Side-chain replacements in a minibinder against a bacterial oxidoreductase

Target, a bacterial NAD(P)-dependent oxidoreductase: MSKIIAQSIAFVYAPDAPQPVTEDAPLLDFAEPTYGETARAVHSLEQQITTDPAFIGVVLRYGCLYGAGTGFDAPVDFAPPVHAEAAAYAAVLALQCEQSGIYNAADDDARLSSEKAKRELGFDAGFRL

Starting minibinder, 63 residues: MNAKKTTEALMEKQKELGLEYIKENGYSEDSIKFKMYEPAGPFKDPDGDEEFPFPIVIEFDEN

The two are predicted to dock like this:
Amino acid sequence: MSKIIAQSIAFVYAPDAPQPVTEDAPLLDFAEPTYGETARAVHSLEQQITTDPAFIGVVLRYGCLYGAGTGFDAPVDFAPPVHAEAAAYAAVLALQCEQSGIYNAADDDARLSSEKAKRELGFDAGFRL
Amino acid sequence: MNAKKTTEALMEKQKELGLEYIKENGYSEDSIKFKMYEPAGPFKDPDGDEEFPFPIVIEFDEN
């Protein structure tokens, strides 16, 4: 079975979603003038990846990346963060998935739940090379 | 901050870990591909918003 693992983002959830936000929460209204087009693009990508029966498609909604090469040396406060090495490892863990799905992947943060990725993929926000 | 640079840094780490996975499980190197797509529409910010990553796709074919 072919597999596709695609990067997405955890920044376009509806602002009134209960926190911590889970993967079943709605995205931003596509008409929203600042990020609505981004939410539309995220939705389109995620639907193409997860609903094609030709492959197992896994979408990783990453937090704000930090670490070497990312432009942030430390986790930021303005969005749920994730270290680039932990994020990269999450993609490799996803190669073992046997069904399509969407997963938040970020450091522990009151705004966003990564519990599905921890439970189903073995995601470890503390992973470092 | 350049979103492309951030995505390239992430992809380098994904390649390292992904190729190790391929080797340890006995797959050929041709079974895995790492692709970075130029952002389309709202991902490409004309004002230079480098915090949005370029989409990365890993394609894996066990056959």

The site combines a target strand running through Lys3, Ile5 and Gln7, a helical face from Ala84 to Gln96, and a second helix bearing Glu37 and Ala41. The binder pairs its second strand with the target strand, lays its first helix along the helical face, and reaches the second target helix with a loop. All structures and effects described here are computed, and none rests on a binding measurement.

Step 1 introduces p.Tyr21Asn and p.Glu59Leu into the starting design, which is the current lead, and predicted binding is much weaker. Binder Tyr21 originally rests on target Val92, Leu95 and Gln96, whereas Glu59 only grazes the target. The variant cannot be placed reliably, so its contacts are unknown, but a small polar asparagine would plausibly cover this largely nonpolar patch poorly.

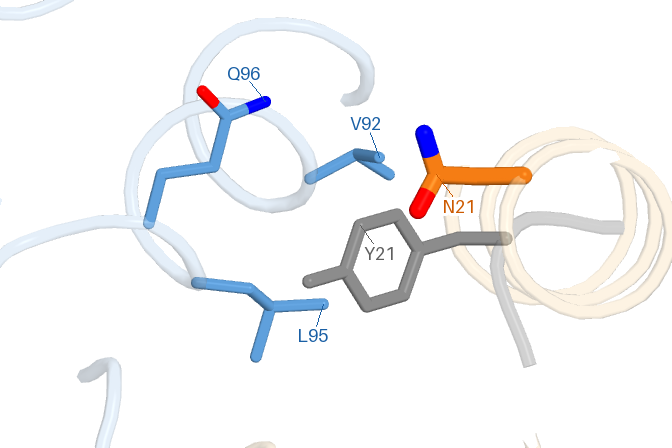
Close-up of p.Tyr21Asn by target Val92, Leu95 and Gln96, with the old side chain gray, the new one orange and target residues blue. The close-ups each come from a single predicted structure, whose polar contacts are dashed; the text follows the consensus of the predictions, so the two can differ.

Step 2, p.Lys13Tyr with p.Leu17Asn, is predicted to destabilize the complex severely. In the current lead, Lys13 forms a salt bridge with target Glu85, and Leu17 sits against target Ala88, Tyr89, Phe127 and Leu129. No dependable bound structure emerges. Removing the charge or putting an amide into a hydrophobic patch could each be responsible.

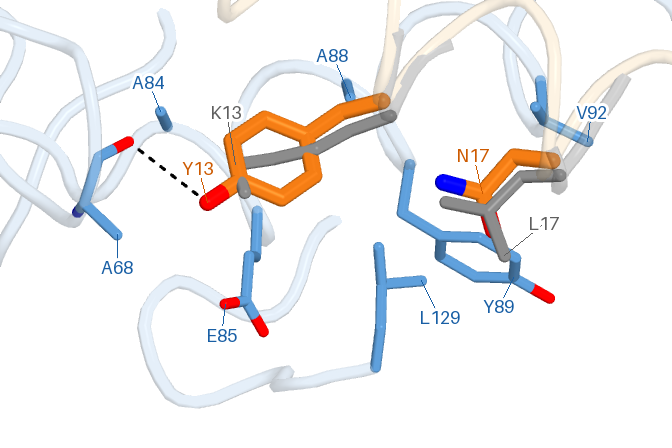
The replacements p.Lys13Tyr and p.Leu17Asn near target Glu85, Ala88, Tyr89 and Leu129.

Step 3 combines p.Glu51Lys and p.Phe60Gly, for a large predicted loss. Binder Glu51 has no persistent partner, but Phe60 pairs with the backbone of target Lys3 and lies against Lys3 and Leu95. The variant's placement is again uncertain. Glycine removes the ring and tends to loosen strands, making it the likelier cause.

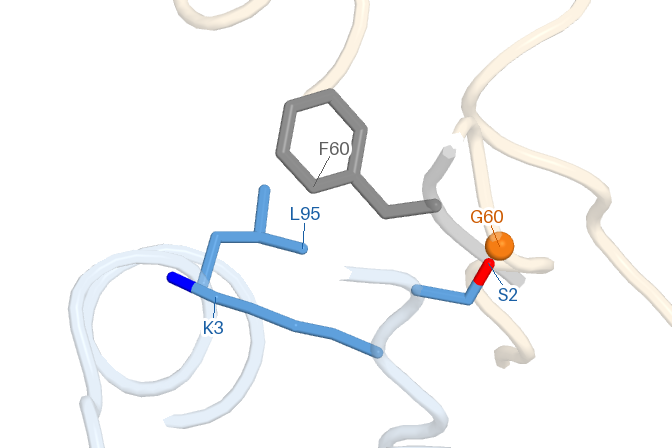
The replacement p.Phe60Gly, overlaid on the earlier design's pose, by target Ser2, Lys3 and Leu95.

In step 4, p.Leu10Trp and p.Phe60Tyr are expected to reduce affinity sharply. Binder Leu10 fits among target Tyr62, Ala84, Ala87 and Ala88. Tryptophan touches target Tyr62 and Leu65 but leaves the alanines, suggesting that it is too bulky for this recess. Tyr60 keeps the phenylalanine's contacts, although that does not show it to be harmless.

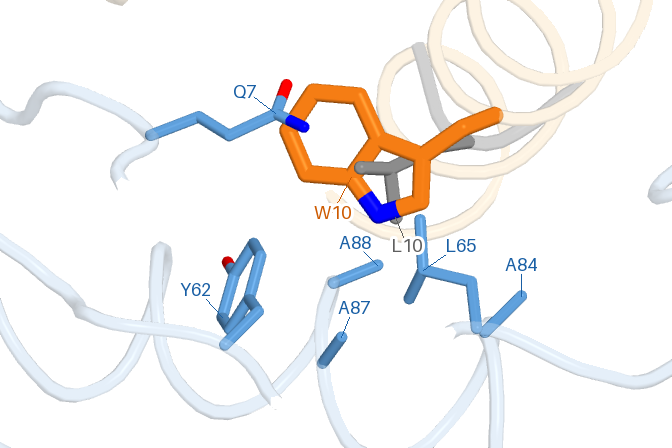
The replacement p.Leu10Trp among target Tyr62, Leu65, Ala84, Ala87 and Ala88.

Step 5 pairs p.Leu10Ala with p.Phe54Leu and is predicted to be deleterious. Ala10 only brushes the target, probably leaving the recess underfilled. At binder position 54, previously without a stable contact, the backbone gains a hydrogen bond to target Gln7, which apparently does not compensate.

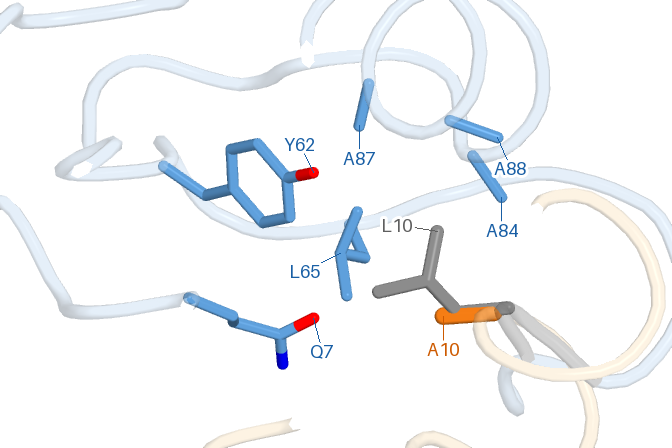
The replacement p.Leu10Ala near target Gln7, Tyr62, Leu65 and Ala88.

With p.Thr6Glu and p.Tyr21Asp in step 6, predicted binding is weaker. Glu6 still contacts target Leu65 and Thr70 but lacks the threonine's hydrogen bond to the Thr70 backbone. Asp21 reaches only target Val92, giving up Leu95 and Gln96. Binder Asp49 also comes close to the like-charged target Glu37, so several penalties may contribute.

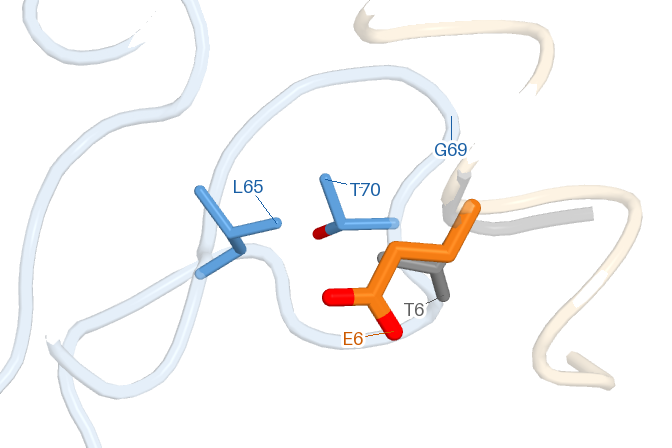
The replacement p.Thr6Glu beside target Leu65, Gly69 and Thr70.

Step 7, p.Thr6Asn with p.Ile58Ser, produces a large predicted loss. Asn6 shifts its hydrogen bond to the backbone of target Gly71 and leaves Leu65. Ser58 retains pairing and contact with target Ile5, though serine offers less nonpolar surface and favors strands less than isoleucine. The salt bridge from binder Glu62 to target Lys3 also disappears.

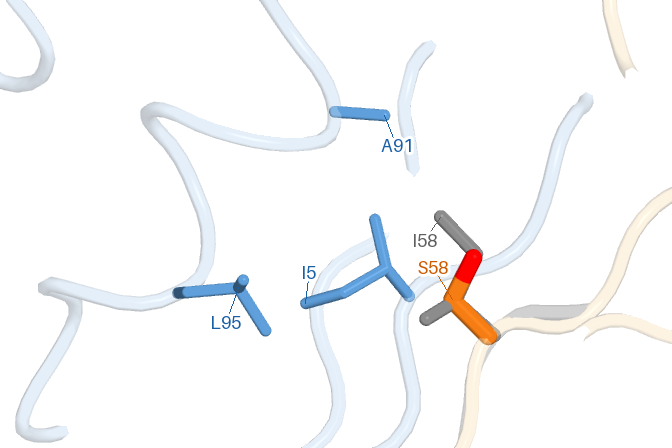
The replacement p.Ile58Ser near target Ile5, Ala91 and Leu95.

Step 8 introduces p.Met1Gln and p.Pro55Ala, which together are expected to enhance affinity. Gln1 largely abandons the methionine's contacts with target Thr70, Gly71 and Phe72, so these appear dispensable. Ala55, like the proline, only skims target Gln7, but neighboring binder Ile56 gains a further backbone hydrogen bond to that residue. Removing proline may ease strand pairing, although neither replacement is tested alone. This variant becomes the current lead.

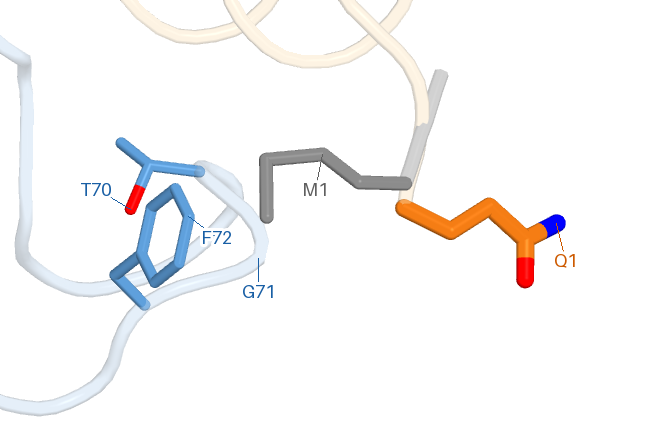
The replacement p.Met1Gln beside target Thr70, Gly71 and Phe72.

In step 9, p.Lys5Arg and p.Leu10Asp are predicted to destabilize the complex greatly. Binder position 5 remains at the margin, near target Gly69. Asp10 makes only glancing contacts where leucine meets target Tyr62, Ala87 and Ala88, and a carboxylate is probably costly in such nonpolar surroundings. The extra bond from binder Ile56 to target Gln7 is also lost.

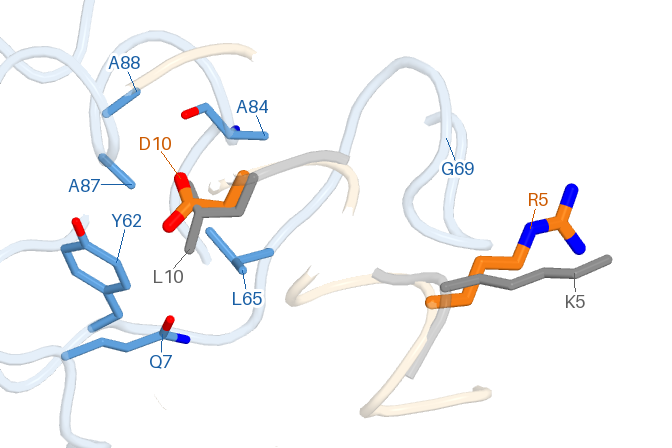
The replacements p.Leu10Asp and p.Lys5Arg with target Tyr62, Gly69, Ala87 and Ala88.

Step 10, p.Lys13Arg with p.Ile56Val, is predicted to be neutral. In the current lead, Lys13 lies against target Ala84 and Glu85. Arginine gives up Ala84 but forms a salt bridge with Glu85 and a hydrogen bond to the target Ala68 backbone. Val56 preserves the backbone bonds to target Gln7 while losing side-chain contact. Both replacements conserve chemistry, and their effects may be small or offsetting. Neither is retained.

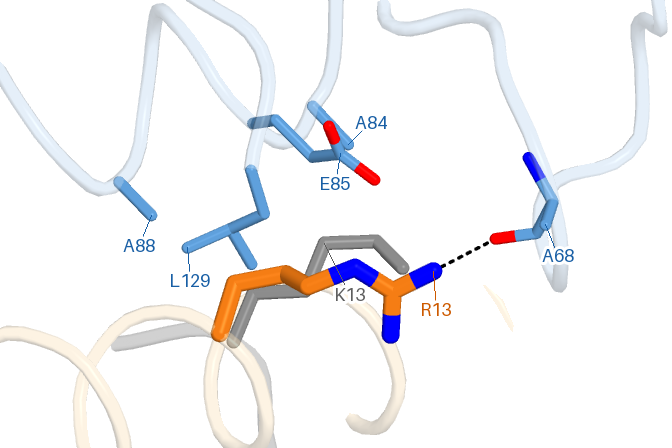
The replacement p.Lys13Arg near target Ala68, Ala84 and Glu85.

Step 11 combines p.Leu10Val and p.Glu62Gln and is expected to reduce affinity. The shorter Val10 touches target Leu65, Ala84 and Ala88 but no longer Tyr62 or Ala87. Binder Gln62 exchanges the salt bridge to target Lys3 for a hydrogen bond. A poorer fit and the missing charge are both plausible causes.

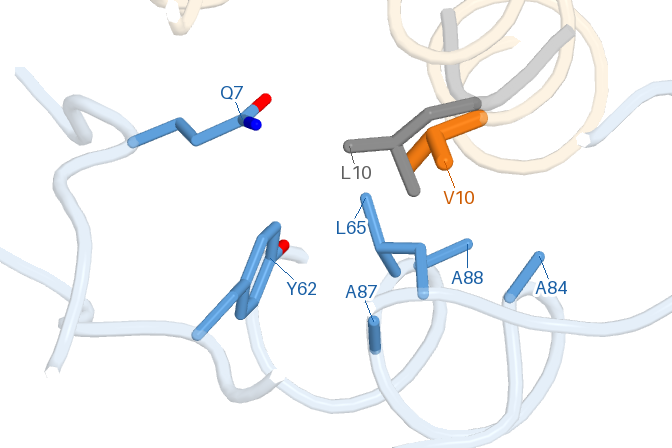
The replacement p.Leu10Val among target Tyr62, Leu65, Ala84, Ala87 and Ala88.

For step 12, p.Gln14Leu with p.Phe60Tyr, predicted binding is much weaker. Leu14 keeps contact with target Ala88, loses Ala91 and cannot make the glutamine's hydrogen bond to target Tyr62. Binder Thr6 loses its hydrogen bond as well. Tyr60 again reproduces the original contacts, so any cost of its hydroxyl is not visible in them.

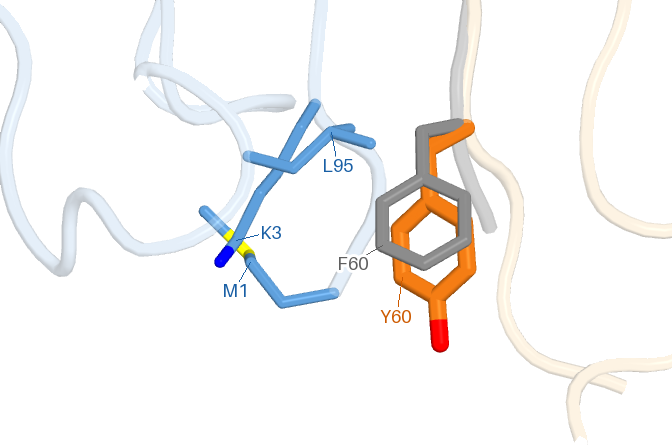
The replacement p.Phe60Tyr by target Met1, Lys3 and Leu95.

Step 13, p.Gly48Leu with p.Phe60Leu, is predicted to be strongly deleterious. Leu60 keeps the strand pairing and target Leu95 but no longer lies along target Lys3. Leu48 contacts target Glu37, Arg40 and Ala41, where glycine only approaches Tyr35. The loop appears to rearrange, with binder Asp45 gaining a salt bridge to target Arg40 while binder Tyr37 loses target Leu45 and Gln48. The new contacts bring no net predicted benefit.

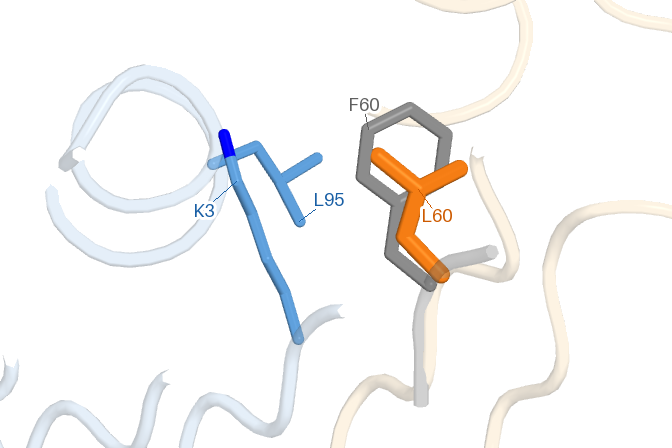
The replacement p.Phe60Leu beside target Lys3 and Leu95.

In step 14, p.Phe52Tyr and p.Phe60Thr give a large predicted loss. Binder position 52 has no lasting target contact before or after. Thr60 adds hydrogen bonds to target Ser2 and the Lys3 backbone but loses the ring's packing against Lys3 and Leu95, and binder Ile56 loses its extra bond to target Gln7. Polar bonds seem a poor substitute for the ring here.

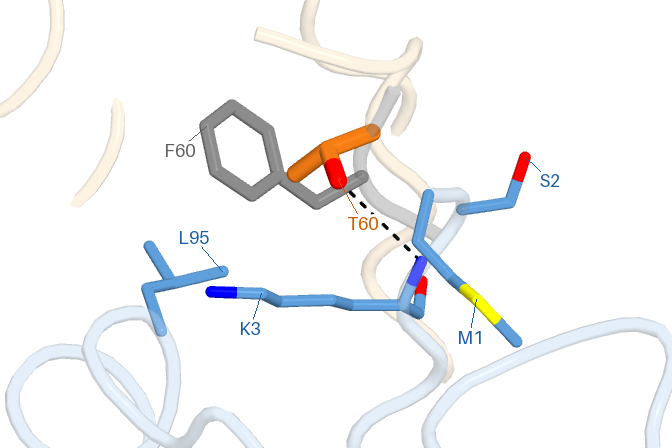
The replacement p.Phe60Thr near target Met1, Ser2, Lys3 and Leu95.

Step 15 introduces p.Lys5Gln and p.Tyr21Thr, and affinity is expected to fall. Gln5 remains peripheral, like the lysine. Thr21, like aspartate earlier, touches only target Val92, which suggests that a short side chain cannot span the patch out to Leu95 and Gln96.

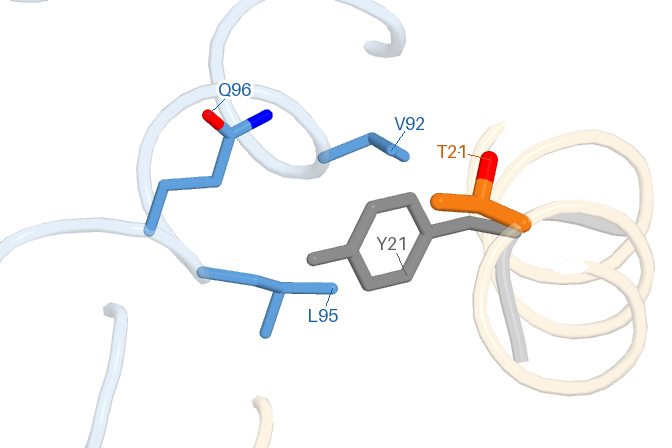
The replacement p.Tyr21Thr facing target Val92, Leu95 and Gln96.

Step 16, p.Phe43Leu with p.Phe60Tyr, is predicted to destabilize the complex markedly. In the current lead, Phe43 contacts target Ile9, Ala41, Val42 and Leu45, but the variant yields no trustworthy arrangement to compare. Every variant carrying Tyr60 has a large predicted loss, so the result cannot be assigned to Leu43.

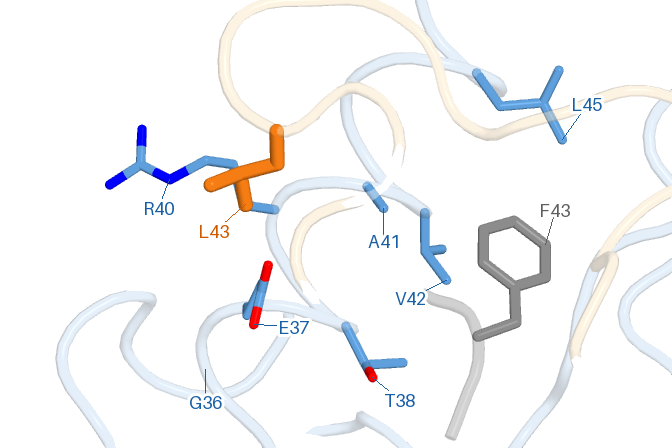
The replacement p.Phe43Leu, overlaid on the earlier design's pose, by target Ala41, Val42 and Leu45.

Step 17 combines p.Phe43Ile and p.Ala55Val, for a large predicted gain. Val55 rests against target Gln7, which alanine only skims, and its branched side chain is well suited to a strand. Ile43 keeps only target Ile9 among the phenylalanine's partners, so its contacts do not explain the gain. The two contributions cannot be separated, and both replacements enter the current lead.

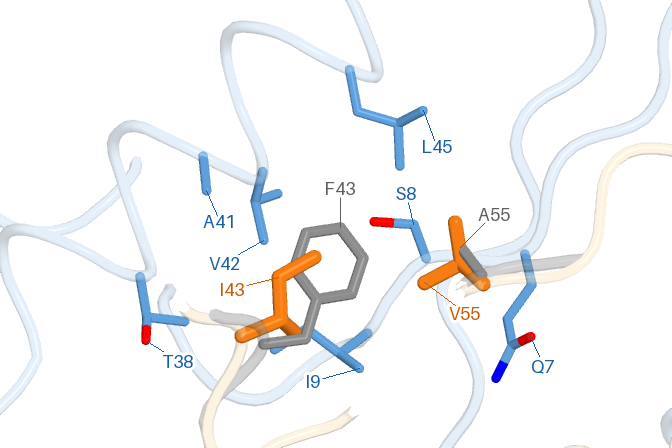
The replacements p.Phe43Ile and p.Ala55Val with target Gln7, Ile9, Ala41, Val42 and Leu45.

With p.Gly41Glu and p.Ile56Pro in step 18, predicted binding is much weaker. Glu41 gains a salt bridge to target Arg40 and closer contact with Ala41. Pro56 retains some pairing with target Gln7 but loses the additional hydrogen bond, consistent with proline's lack of a backbone NH. The bond from binder Gln14 to target Tyr62 also disappears, suggesting a disturbance beyond the strand.

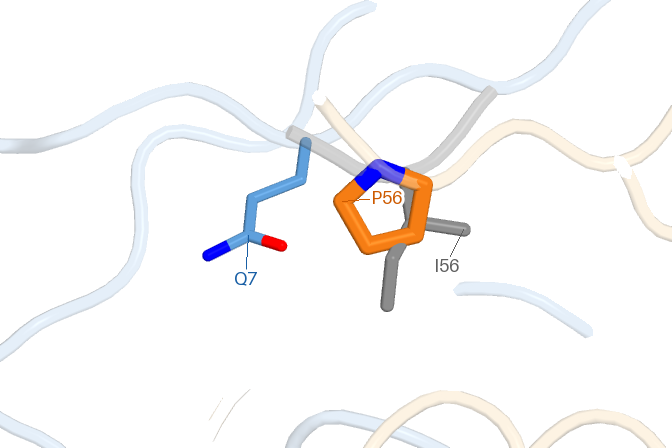
The replacement p.Ile56Pro beside target Gln7.

Step 19, p.Glu20Lys with p.Tyr21Trp, is expected to leave affinity essentially unchanged. Binder position 20 stays clear of the target with either charge. Trp21 covers target Val92, Leu95 and Gln96 just as tyrosine does, suggesting that either large ring serves. The current lead is kept.

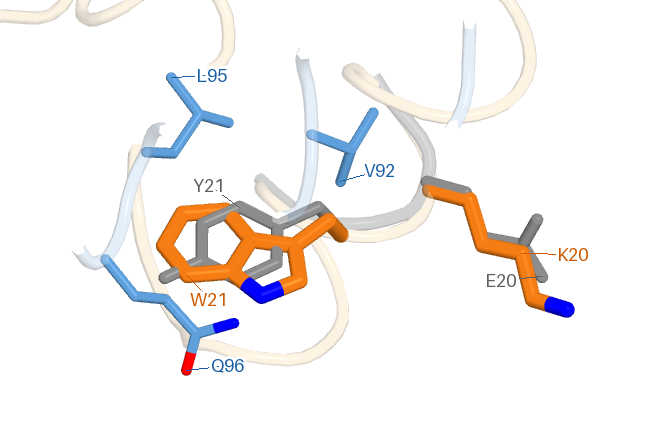
The replacements p.Tyr21Trp and p.Glu20Lys near target Val92, Leu95 and Gln96.

The best design overall is that of step 17, which differs from the start by p.Met1Gln, p.Phe43Ile and p.Pro55Val. Its interface is modelled with confidence, and its predicted binding is much stronger than that of the starting design.

Final sequence: QNAKKTTEALMEKQKELGLEYIKENGYSEDSIKFKMYEPAGPIKDPDGDEEFPFVIVIEFDEN

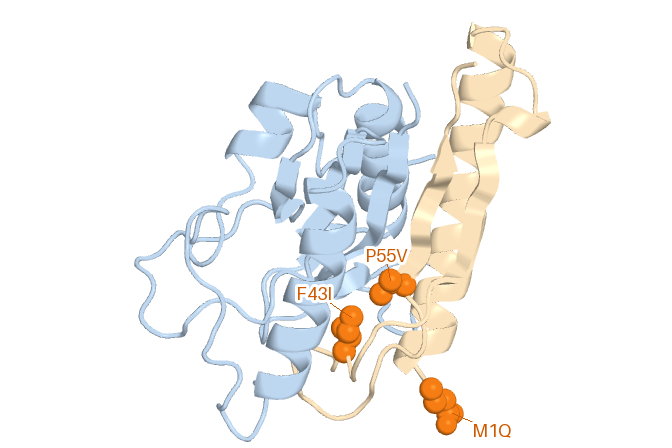
The final complex, with the target pale blue, the binder pale orange and side chains that differ from the start as orange spheres.

The predictions favor a binder that extends the target's strand and closely covers the adjacent helix, although paired replacements make each individual preference an inference. Along the strand, binder positions 56, 58 and 60 pair with target Gln7, Ile5 and Lys3. The favored side chains are valine at 55, isoleucine or valine at 56, isoleucine at 58, phenylalanine at 60 and an acid at 62 facing target Lys3.

On the binder helix, the predictions favor leucine at 10 in the alanine-lined recess, a hydrophobic leucine at 17, and tyrosine or tryptophan at 21. Polar side chains suit places with specific partners: Thr6 for the target Thr70 backbone, Gln14 for target Tyr62, and lysine or arginine at 13 near target Glu85. In the final binder loop, Ile43 meets target Ile9, Pro46 rests on target Phe11, Cys64, Phe78 and Ala79, and the backbone bonds to target Tyr35 and Thr38.

The predictions argue against proline within the pairing strand, short side chains at 21, larger, smaller or charged residues at 10, and every alternative tried at 60. Added salt bridges or hydrogen bonds are not favored when they come at the expense of strand pairing or nonpolar fit.